# Fitting an antibody to the tail of peptide methionine sulfoxide reductase

A valine at the very end of the chain marked this site on peptide methionine sulfoxide reductase from Paracoccaceae. It closed a tail of mixed charged and nonpolar residues, beside a largely hydrophobic patch of helix, strand and loop.

Target sequence: MTDLFRAALDAIPESYSEGIFEGRRYRIEKAVLAEDRSVKLVARELGGRDYVSLNHYRLARGDQLRPCEMLEAKVRAFVIGVKPIEV

Starting antibody Fv: VH: EVQLVQSGAEVKKPGASVKVSCKASGYTFTDYVMHWVRQAPGQGLEWIGGINLKYGLIKYRQKFQGRVTMTADTSTSTVYMELSSLRSEDTAVYYCARRIPGPDEEKTSFALAVWGQGTLVTVSS VL: DVQVTQSPSSLSASVGDRVTITCRSSQSLLGYRLIQFLSWYLHKPGKAPQLLIYENSNRASGVPDRFSGSGSGTDFTLTISSLQPEDFATYYCMQSLVTPRTFGQGTKVEIK

Folding the sequences together gives this model.
């Protein structure tokens, strides 16, 4: 079974990008660290107050999602639902 | 009905520039991305770039960076692609194409559903 | 850049034959909302390309049931269940997960 969250996280461009989530525009920064063993993502709503922050660790025993002082459901909804601003 | 109508064939000399137009109708022009794709004789399809009119984002394939400019005129619902410093290998049919129909912001696969009729650009001395 | 490679480069077939064309990507095309960012096009000389399949498995408006797409991740197949005279053309897959958008090299389907 494909992990929907991991697939969605992998699809977000590294470094700086922008996306739309629930009609709101976000600035996103994604950093891939430790030779792809960890991912850090921070997204900030442009023109608003919303904020998403997480670490995702890719361990031999399985992936671990670590939200930064927010609900896991919020972080999952953002990563799965954000629509990249692309051509 | 969504339509993309392109300007007519062009014959150019090496070193010149060409500007191809693509007039759109039947949808909200600024809500969609317009793409440009070309096919040189005996070759496959090659993506040149795209312009996202809603958010003002433009991306070009790296090999064209510095030689291609995409612009739009919202008053006429027309996108332009200008290719400069033309070489013989730029001889191709150039197509504009719009992504899959509908102004729906949900699932956007960027598949190219509506195509212009094509513009032959011939570069010869 | 993500490369997509088609197989075969050409084939000969008769009306009524079942035809399969494969497209392989240099990386997974699975993206947000579990969409496979792979589409298929039909192209005839002198005509604009025609979208057949988007998101790997959805037929575009007006495309006959004999066309279907399958596969996932890196391996995709276009199937024409019963080839018709109007189906002799060159077929392209395209990945749209990342920019630049990239096409396969094409598969020419010829009558014989």
């Amino acid at each position: 079974m494909t992990d929907l969250f991991r697939a969605a996280l992998d699809a977000i461009p590294e470094s700086y990008s922008e996306g739309i989530f629930e009609g709101r525009r976000y600035r996103i920064e994604k950093a891939v660290l430790a030779e792809d063993r960890s991912v850090k993502l921070v997204a900030r709503e442009l023109g608003g107050r919303d904020y998403v922050s997480l670490n995702h660790y890719r361990l031999a025993r399985g992936d671990q999602l670590r939200p930064c002082e927010m609900l896991e459901a919020k972080v999952r909804a953002f990563v799965i639902g954000v629509k990249p601003i692309e051509v | 009905e969504v339509q993309l109508v392109q300007s007519g064939a062009e014959v150019k000399k090496p070193g010149a520039s060409v500007k191809v137009s693509c007039k759109a109708s039947g949808y909200t022009f600024t809500d969609y991305v317009m793409h440009w794709v070309r096919q040189a004789p005996g070759q496959g399809l090659e993506w040149i770039g795209g312009i996202n009119l809603k958010y003002g984002l433009i991306k070009y394939r790296q090999k064209f960076q510095g030689r291609v400019t995409m612009t739009a005129d919202t008053s006429t619902s027309t996108v332009y692609m200008e290719l400069s410093s033309l070489r013989s290998e730029d001889t191709a049919v150039y197509y504009c194409a719009r992504r899959i129909p509908g102004p729906d912001e949900e699932k956007t696969s960027f598949a190219l559903a509506v195509w212009g009729q094509g513009t032959l650009v011939t570069v010869s001395s | 850049d993500v490369q997509v490679t088609q197989s075969p480069s050409s084939l000969s077939a008769s009306v009524g034959d079942r035809v399969t064309i494969t497209c392989r990507s240099s990386q997974s095309l699975l993206g947000y909302r579990l969409i496979q960012f792979l589409s298929w096009y039909l192209h005839k000389p002198g005509k604009a390309p025609q979208l057949l399949i988007y998101e790997n498995s959805n037929r575009a408006s007006g495309v006959p049931d004999r066309f279907s797409g399958s596969g996932s991740g890196t391996d995709f197949t276009l199937t024409i269940s019963s080839l018709q005279p109007e189906d002799f053309a060159t077929y392209y897959c395209m990945q749209s997960l990342v920019t630049p958008r990239t096409f396969g090299q094409g598969t020419k389907v010829e009558i014989k």

All structures and binding outcomes here came from computation, and none was tested at the bench. Binder residues carry HC or LC for the heavy or light chain, while unprefixed residues belong to the target. Numbering runs sequentially along each chain.

Each step mutated the reference, meaning the best design up to that point.

## Step 1

The first variant was HC F110->L / LC R33->M / LC L34->R. HC F110 in CDR-H3 had rested against target E86. In CDR-L1, LC L34 had met L4, while LC R33 had no consistent partner.

The variant was predicted to bind worse and was dropped. It could not be placed reliably on the target, but a charged arginine may have suited nonpolar L4 poorly.

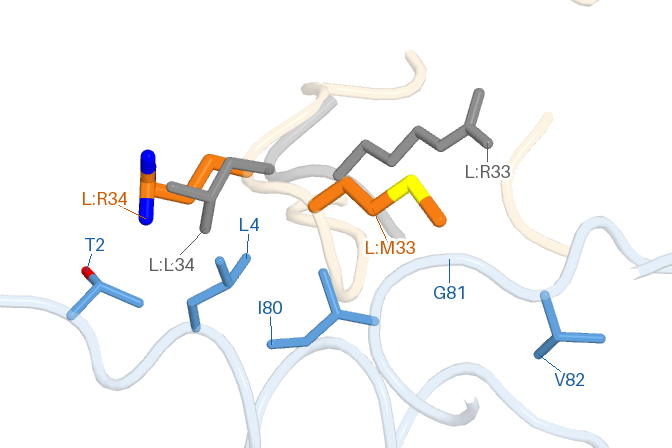
LC R33->M / LC L34->R overlaid on the earlier pose near L4, I80 and V82, with old side chains gray, new ones orange and target residues blue. The close-ups each come from a single predicted structure, whose polar contacts are dashed; only those that persist from model to model count as bonds in the text.

## Step 2

In HC E106->Q / LC Y32->F / LC I35->S, only LC Y32 in CDR-L1 had been in steady contact, lying against K83 and P84.

The calculation disfavored the combination, and the reference stood. With no dependable model of the complex, the loss could not be traced to any one mutation.

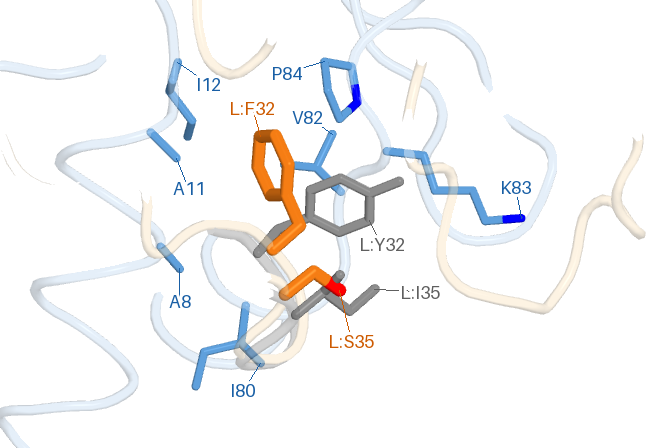
LC Y32->F / LC I35->S, with target I12, V82, K83 and P84.

## Step 3

HC G50->D / HC F110->L replaced a CDR-H2 glycine that had grazed V87 and the ring beside E86.

This pair came out behind in the prediction and was discarded. No convincing binding mode emerged. Aspartate may have crowded the acidic end of the tail, or leucine may have covered E86 less well.

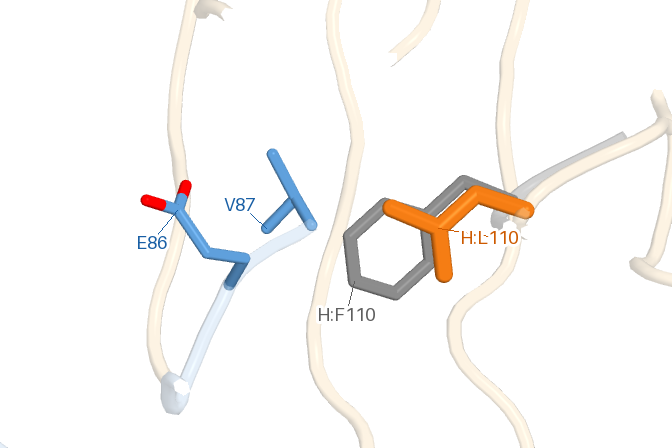
HC F110->L overlaid on the earlier pose beside target E86 and V87.

## Step 4

Next came HC K59->Y / HC T108->Q. The CDR-H2 lysine had leaned on V87, and the CDR-H3 threonine on K83.

Predicted binding was about the same, so the reference stayed. HC Y59 only brushed V87 and HC Q108 had no lasting contact, but HC H35 now met E86, perhaps offsetting those losses.

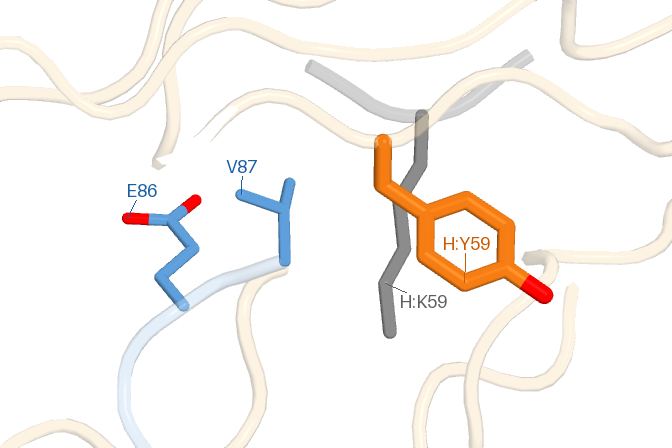
HC K59->Y next to target E86 and V87.

## Step 5

HC N52->L / HC K59->F / LC L34->F removed a CDR-H2 asparagine that had hydrogen-bonded to the E86 backbone. The lysine and leucine had touched V87 and L4, respectively.

The mutations were predicted to diminish binding and were not kept. The pose was uncertain, but a leucine side chain cannot hydrogen-bond, which plausibly contributed.

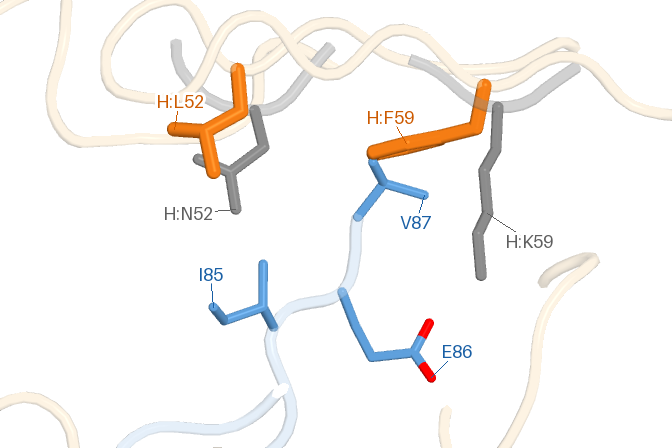
HC N52->L / HC K59->F overlaid on the earlier pose near target I85, E86 and V87.

## Step 6

HC E105->Y / LC L30->T / LC T99->N altered residues in CDR-H3, CDR-L1 and CDR-L3 that had skimmed K83, A7 and V87, respectively.

The variant came out roughly level in the prediction and did not displace the reference. The new contacts were also faint: HC Y105 with K83, LC T30 with A11, and LC N99 with I85 through V87. These positions probably contributed little in this pose.

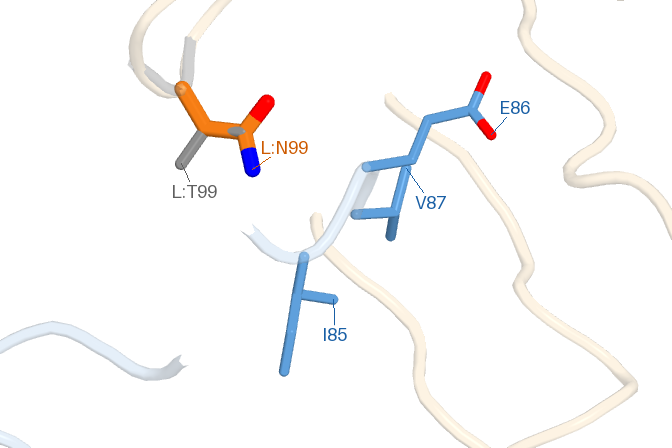
LC T99->N near target I85, E86 and V87, with the old binder overlaid on the new pose.

## Step 7

HC Y55->S / HC F110->D exchanged aromatic rings for small polar groups. HC Y55 in CDR-H2 had covered I20 and I85, and HC F110 had flanked E86.

Predicted to bind more weakly, the variant was set aside. It had no trustworthy pose. Serine was probably too small to cover the isoleucines, and aspartate could have repelled E86.

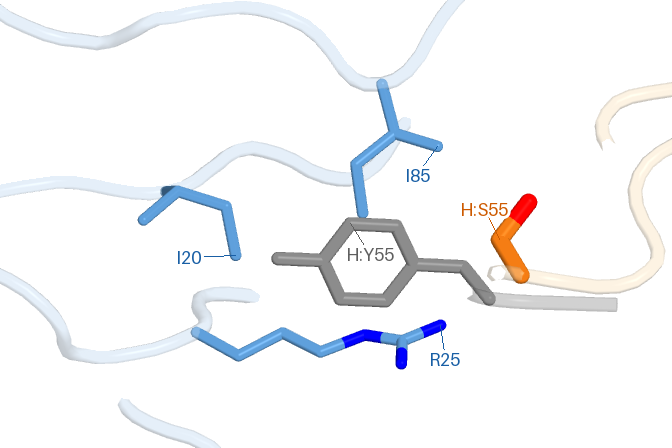
HC Y55->S with target I20, R25 and I85.

## Step 8

In LC Y32->F / LC F37->Y / LC N58->K, the old tyrosine had lain against K83 and P84. Neither LC F37 in CDR-L1 nor LC N58 in CDR-L2 had engaged the target steadily.

This design was predicted to bind better and became the reference. LC F32 kept the old contacts and added I12, P13 and V82. LC Y37 met P84, while LC K58 found no partner. Elsewhere, HC E105 settled against K83 and LC L34 against A7.

Losing the hydroxyl may have let the LC F32 ring nestle among nonpolar residues, since burying an unpaired hydroxyl is costly. Yet the same mutation was in the losing step 2, so the accompanying changes evidently mattered.

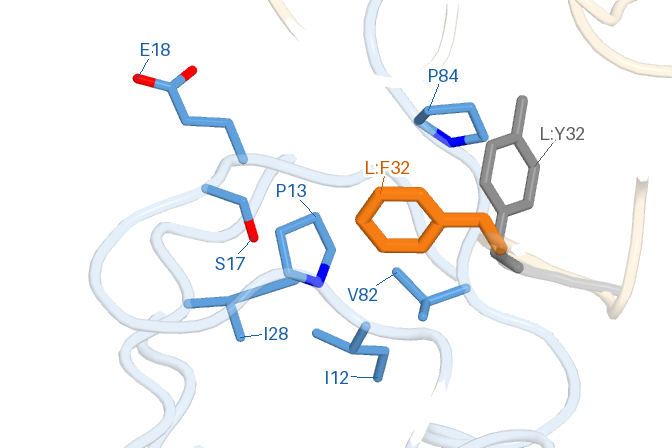
LC Y32->F among target I12, P13, V82 and P84, with the old binder overlaid on the new pose.

## Step 9

HC A113->G / LC N56->A shortened residues in CDR-H3 and CDR-L2, neither of which had touched the target consistently.

The pair was predicted to bind far more tightly and was carried forward in the new reference. The mutated residues still made no steady contact. However, HC Y55 gained a backbone hydrogen bond to R25, HC L57 also reached R25, and HC E106 replaced HC E105 against K83.

Direct contacts at the mutated positions did not explain the gain. Either change may have let the loops settle differently.

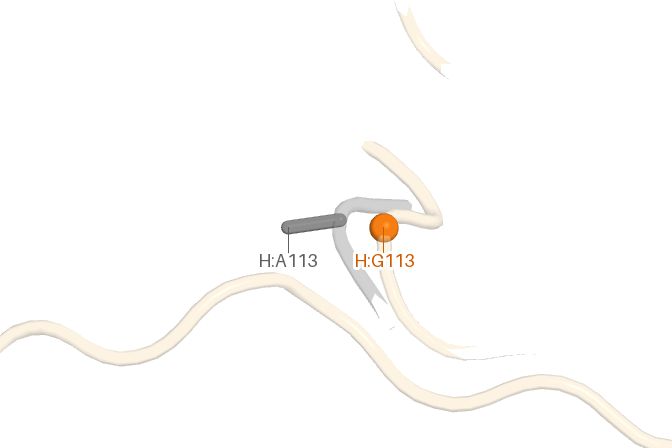
HC A113->G, with no target residue near enough to draw.

## Step 10

Before HC Y55->H / LC G31->L / LC L34->I, the tyrosine had covered I20 and I85 and made the backbone bond to R25. LC G31 had grazed A11, and LC L34 had rested on A7.

The calculation strongly disfavored this set, leaving the reference unchanged. No reliable pose was found. The smaller, more polar histidine may have suited the isoleucines poorly, or the branched side chains may have distorted CDR-L1.

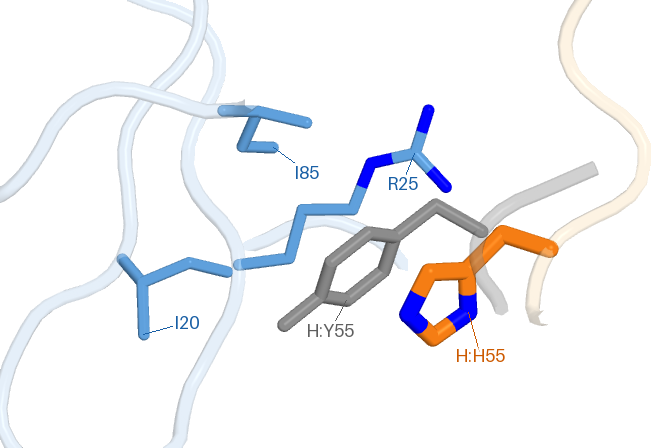
HC Y55->H overlaid on the earlier pose by target I20, R25 and I85.

## Step 11

HC V33->Y / LC L34->D changed a CDR-H1 valine that had sat against E86 and V87, along with the leucine on A7.

The variant was predicted to bind much worse and was dropped. Its placement was unresolved. Tyrosine may have been too bulky beside the tail, and aspartate too polar for the helix surface.

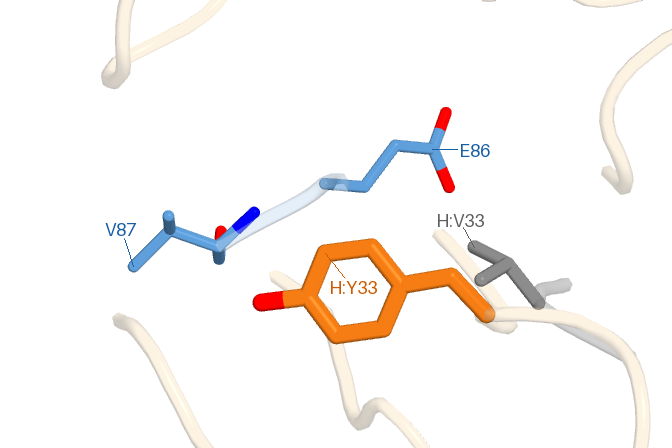
HC V33->Y beside target E86 and V87.

## Step 12

LC F32->Y / LC Y37->F / LC T99->N restored the original CDR-L1 aromatics and revisited CDR-L3. LC F32 had contacted I12, P13, I28 and V82 through P84, and LC Y37 had touched P84. LC T99 had by now lodged against V87, hydrogen-bonding to its backbone.

The design came out far behind in the prediction and was discarded. LC Y32 kept only V82 through P84, LC F37 lost its contact, and LC N99 merely brushed E86 and V87. New tail contacts appeared, but HC N52 and HC Y55 lost their hydrogen bonds.

This supported the reading of step 8, although LC T99->N, tolerated in step 6, now had a hydrogen bond to lose.

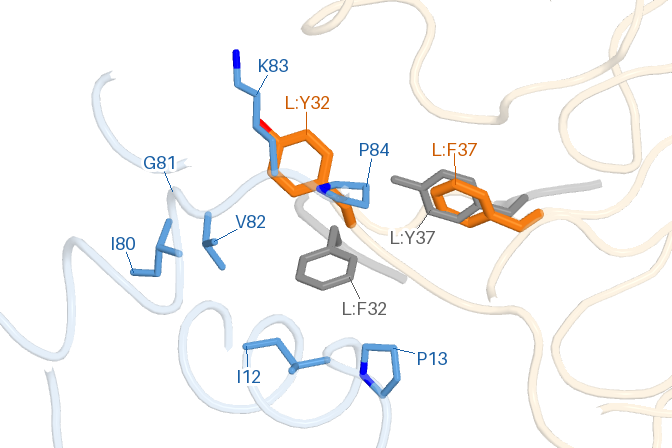
LC F32->Y / LC Y37->F with target I12, P13, V82 and P84.

## Step 13

HC N52->R / HC Y55->Q / LC Y37->T replaced the asparagine holding E86 and V87, the tyrosine at I20, R25 and I85, and the tyrosine on P84.

These mutations were predicted to diminish binding sharply, and the reference held. HC R52 kept the E86 backbone bond and touched I85, but HC Q55 retained only I85 and LC T37 lost P84. Nearby contacts shifted, and HC H35 lost a hydrogen bond to E86. Reduced aromatic coverage was one likely cause.

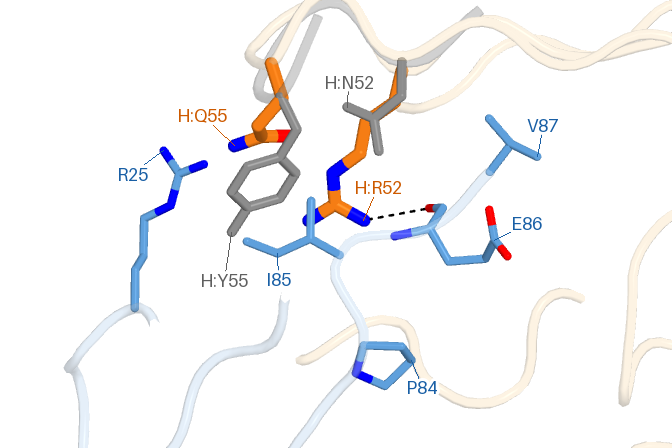
HC N52->R / HC Y55->Q near target R25, I85 and E86, with the old binder overlaid on the new pose.

## Step 14

LC G31->F / LC V98->Y put rings at CDR-L1 and CDR-L3 positions that had lightly touched A11 and P13, respectively.

The variant was predicted to bind far more weakly and was not kept. LC F31 pressed against A11, K83 and P84, and LC Y98 against P13. Despite further gains elsewhere, HC N52 lost its E86 backbone bond, HC Y55 lost I85 and HC E106 lost P84. The added bulk may have shifted the tail out of its heavy-chain seat.

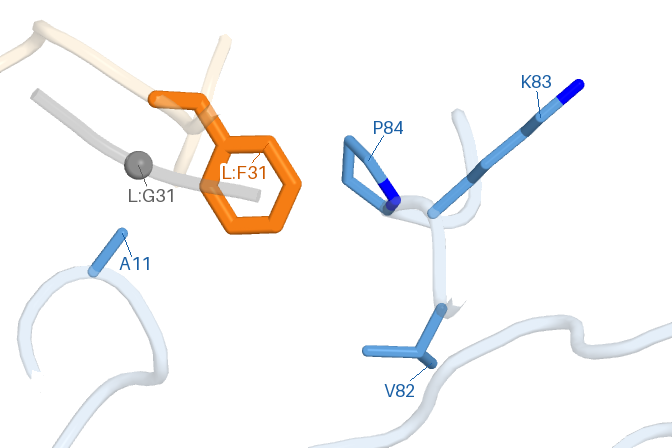
LC G31->F with target A11, K83 and P84.

## Step 15

HC E106->G / LC F32->V trimmed the glutamate lying along K83 and P84 and the ring nestled among I12, P13, I28 and the tail.

The calculation heavily disfavored the pair, and the reference remained. No credible complex emerged, but the shorter residues probably could not span the same surface.

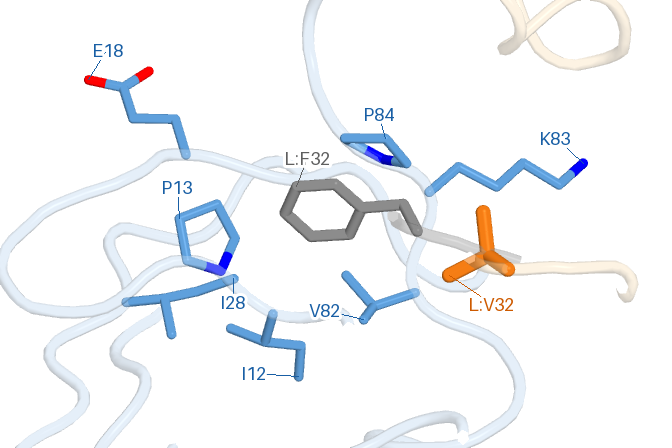
LC F32->V amid target I12, P13, I28, V82 and P84.

## The resulting design

The best design came from step 9 and carried HC A113->G / LC Y32->F / LC F37->Y / LC N56->A / LC N58->K. It was predicted to bind far better than the start, though confidence in its modelled interface was only moderate.

Final sequence: VH: EVQLVQSGAEVKKPGASVKVSCKASGYTFTDYVMHWVRQAPGQGLEWIGGINLKYGLIKYRQKFQGRVTMTADTSTSTVYMELSSLRSEDTAVYYCARRIPGPDEEKTSFALGVWGQGTLVTVSS VL: DVQVTQSPSSLSASVGDRVTITCRSSQSLLGFRLIQYLSWYLHKPGKAPQLLIYEASKRASGVPDRFSGSGSGTDFTLTISSLQPEDFATYYCMQSLVTPRTFGQGTKVEIK

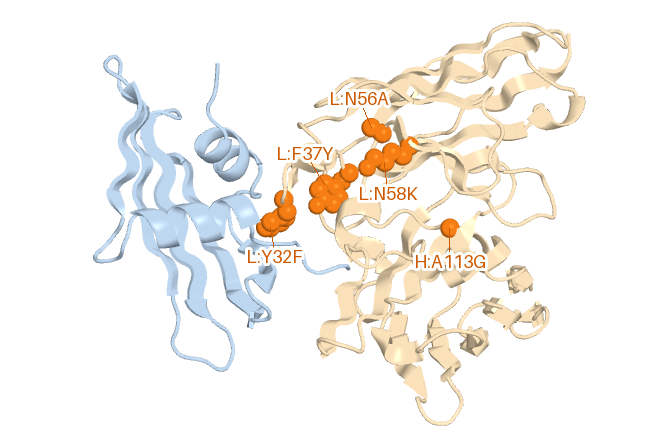
The whole final complex, with the target pale blue, the binder pale orange and side chains differing from the start as orange spheres.

## What this target wants

The predictions favored a binder that covered the hydrophobic patch while holding the tail. On the light chain, this meant LC F32, a nonpolar ring among I12, P13, I28 and V82, with aromatic LC Y37 on P84 and aliphatic LC L34 on A7. On the heavy chain, it meant aromatic HC Y55 over I20 and I85, aromatic HC F110 against P84 and E86, and aliphatic HC V33 and HC L57 around V87.

Polar side chains secured the tail in the model. HC N52 and LC T99 hydrogen-bonded to its backbone, while E86 took a hydrogen bond from HC H35 and a salt bridge from HC R99, neither tested by mutation. Outside the contact surface, small residues at HC 113 and LC 56 were favored as a pair.

The predictions disfavored combinations that shrank the interface rings, put charge at LC 34, replaced HC N52, or added bulk at HC 33 or LC 31. Because every step combined mutations, these preferences for individual positions remained inferences.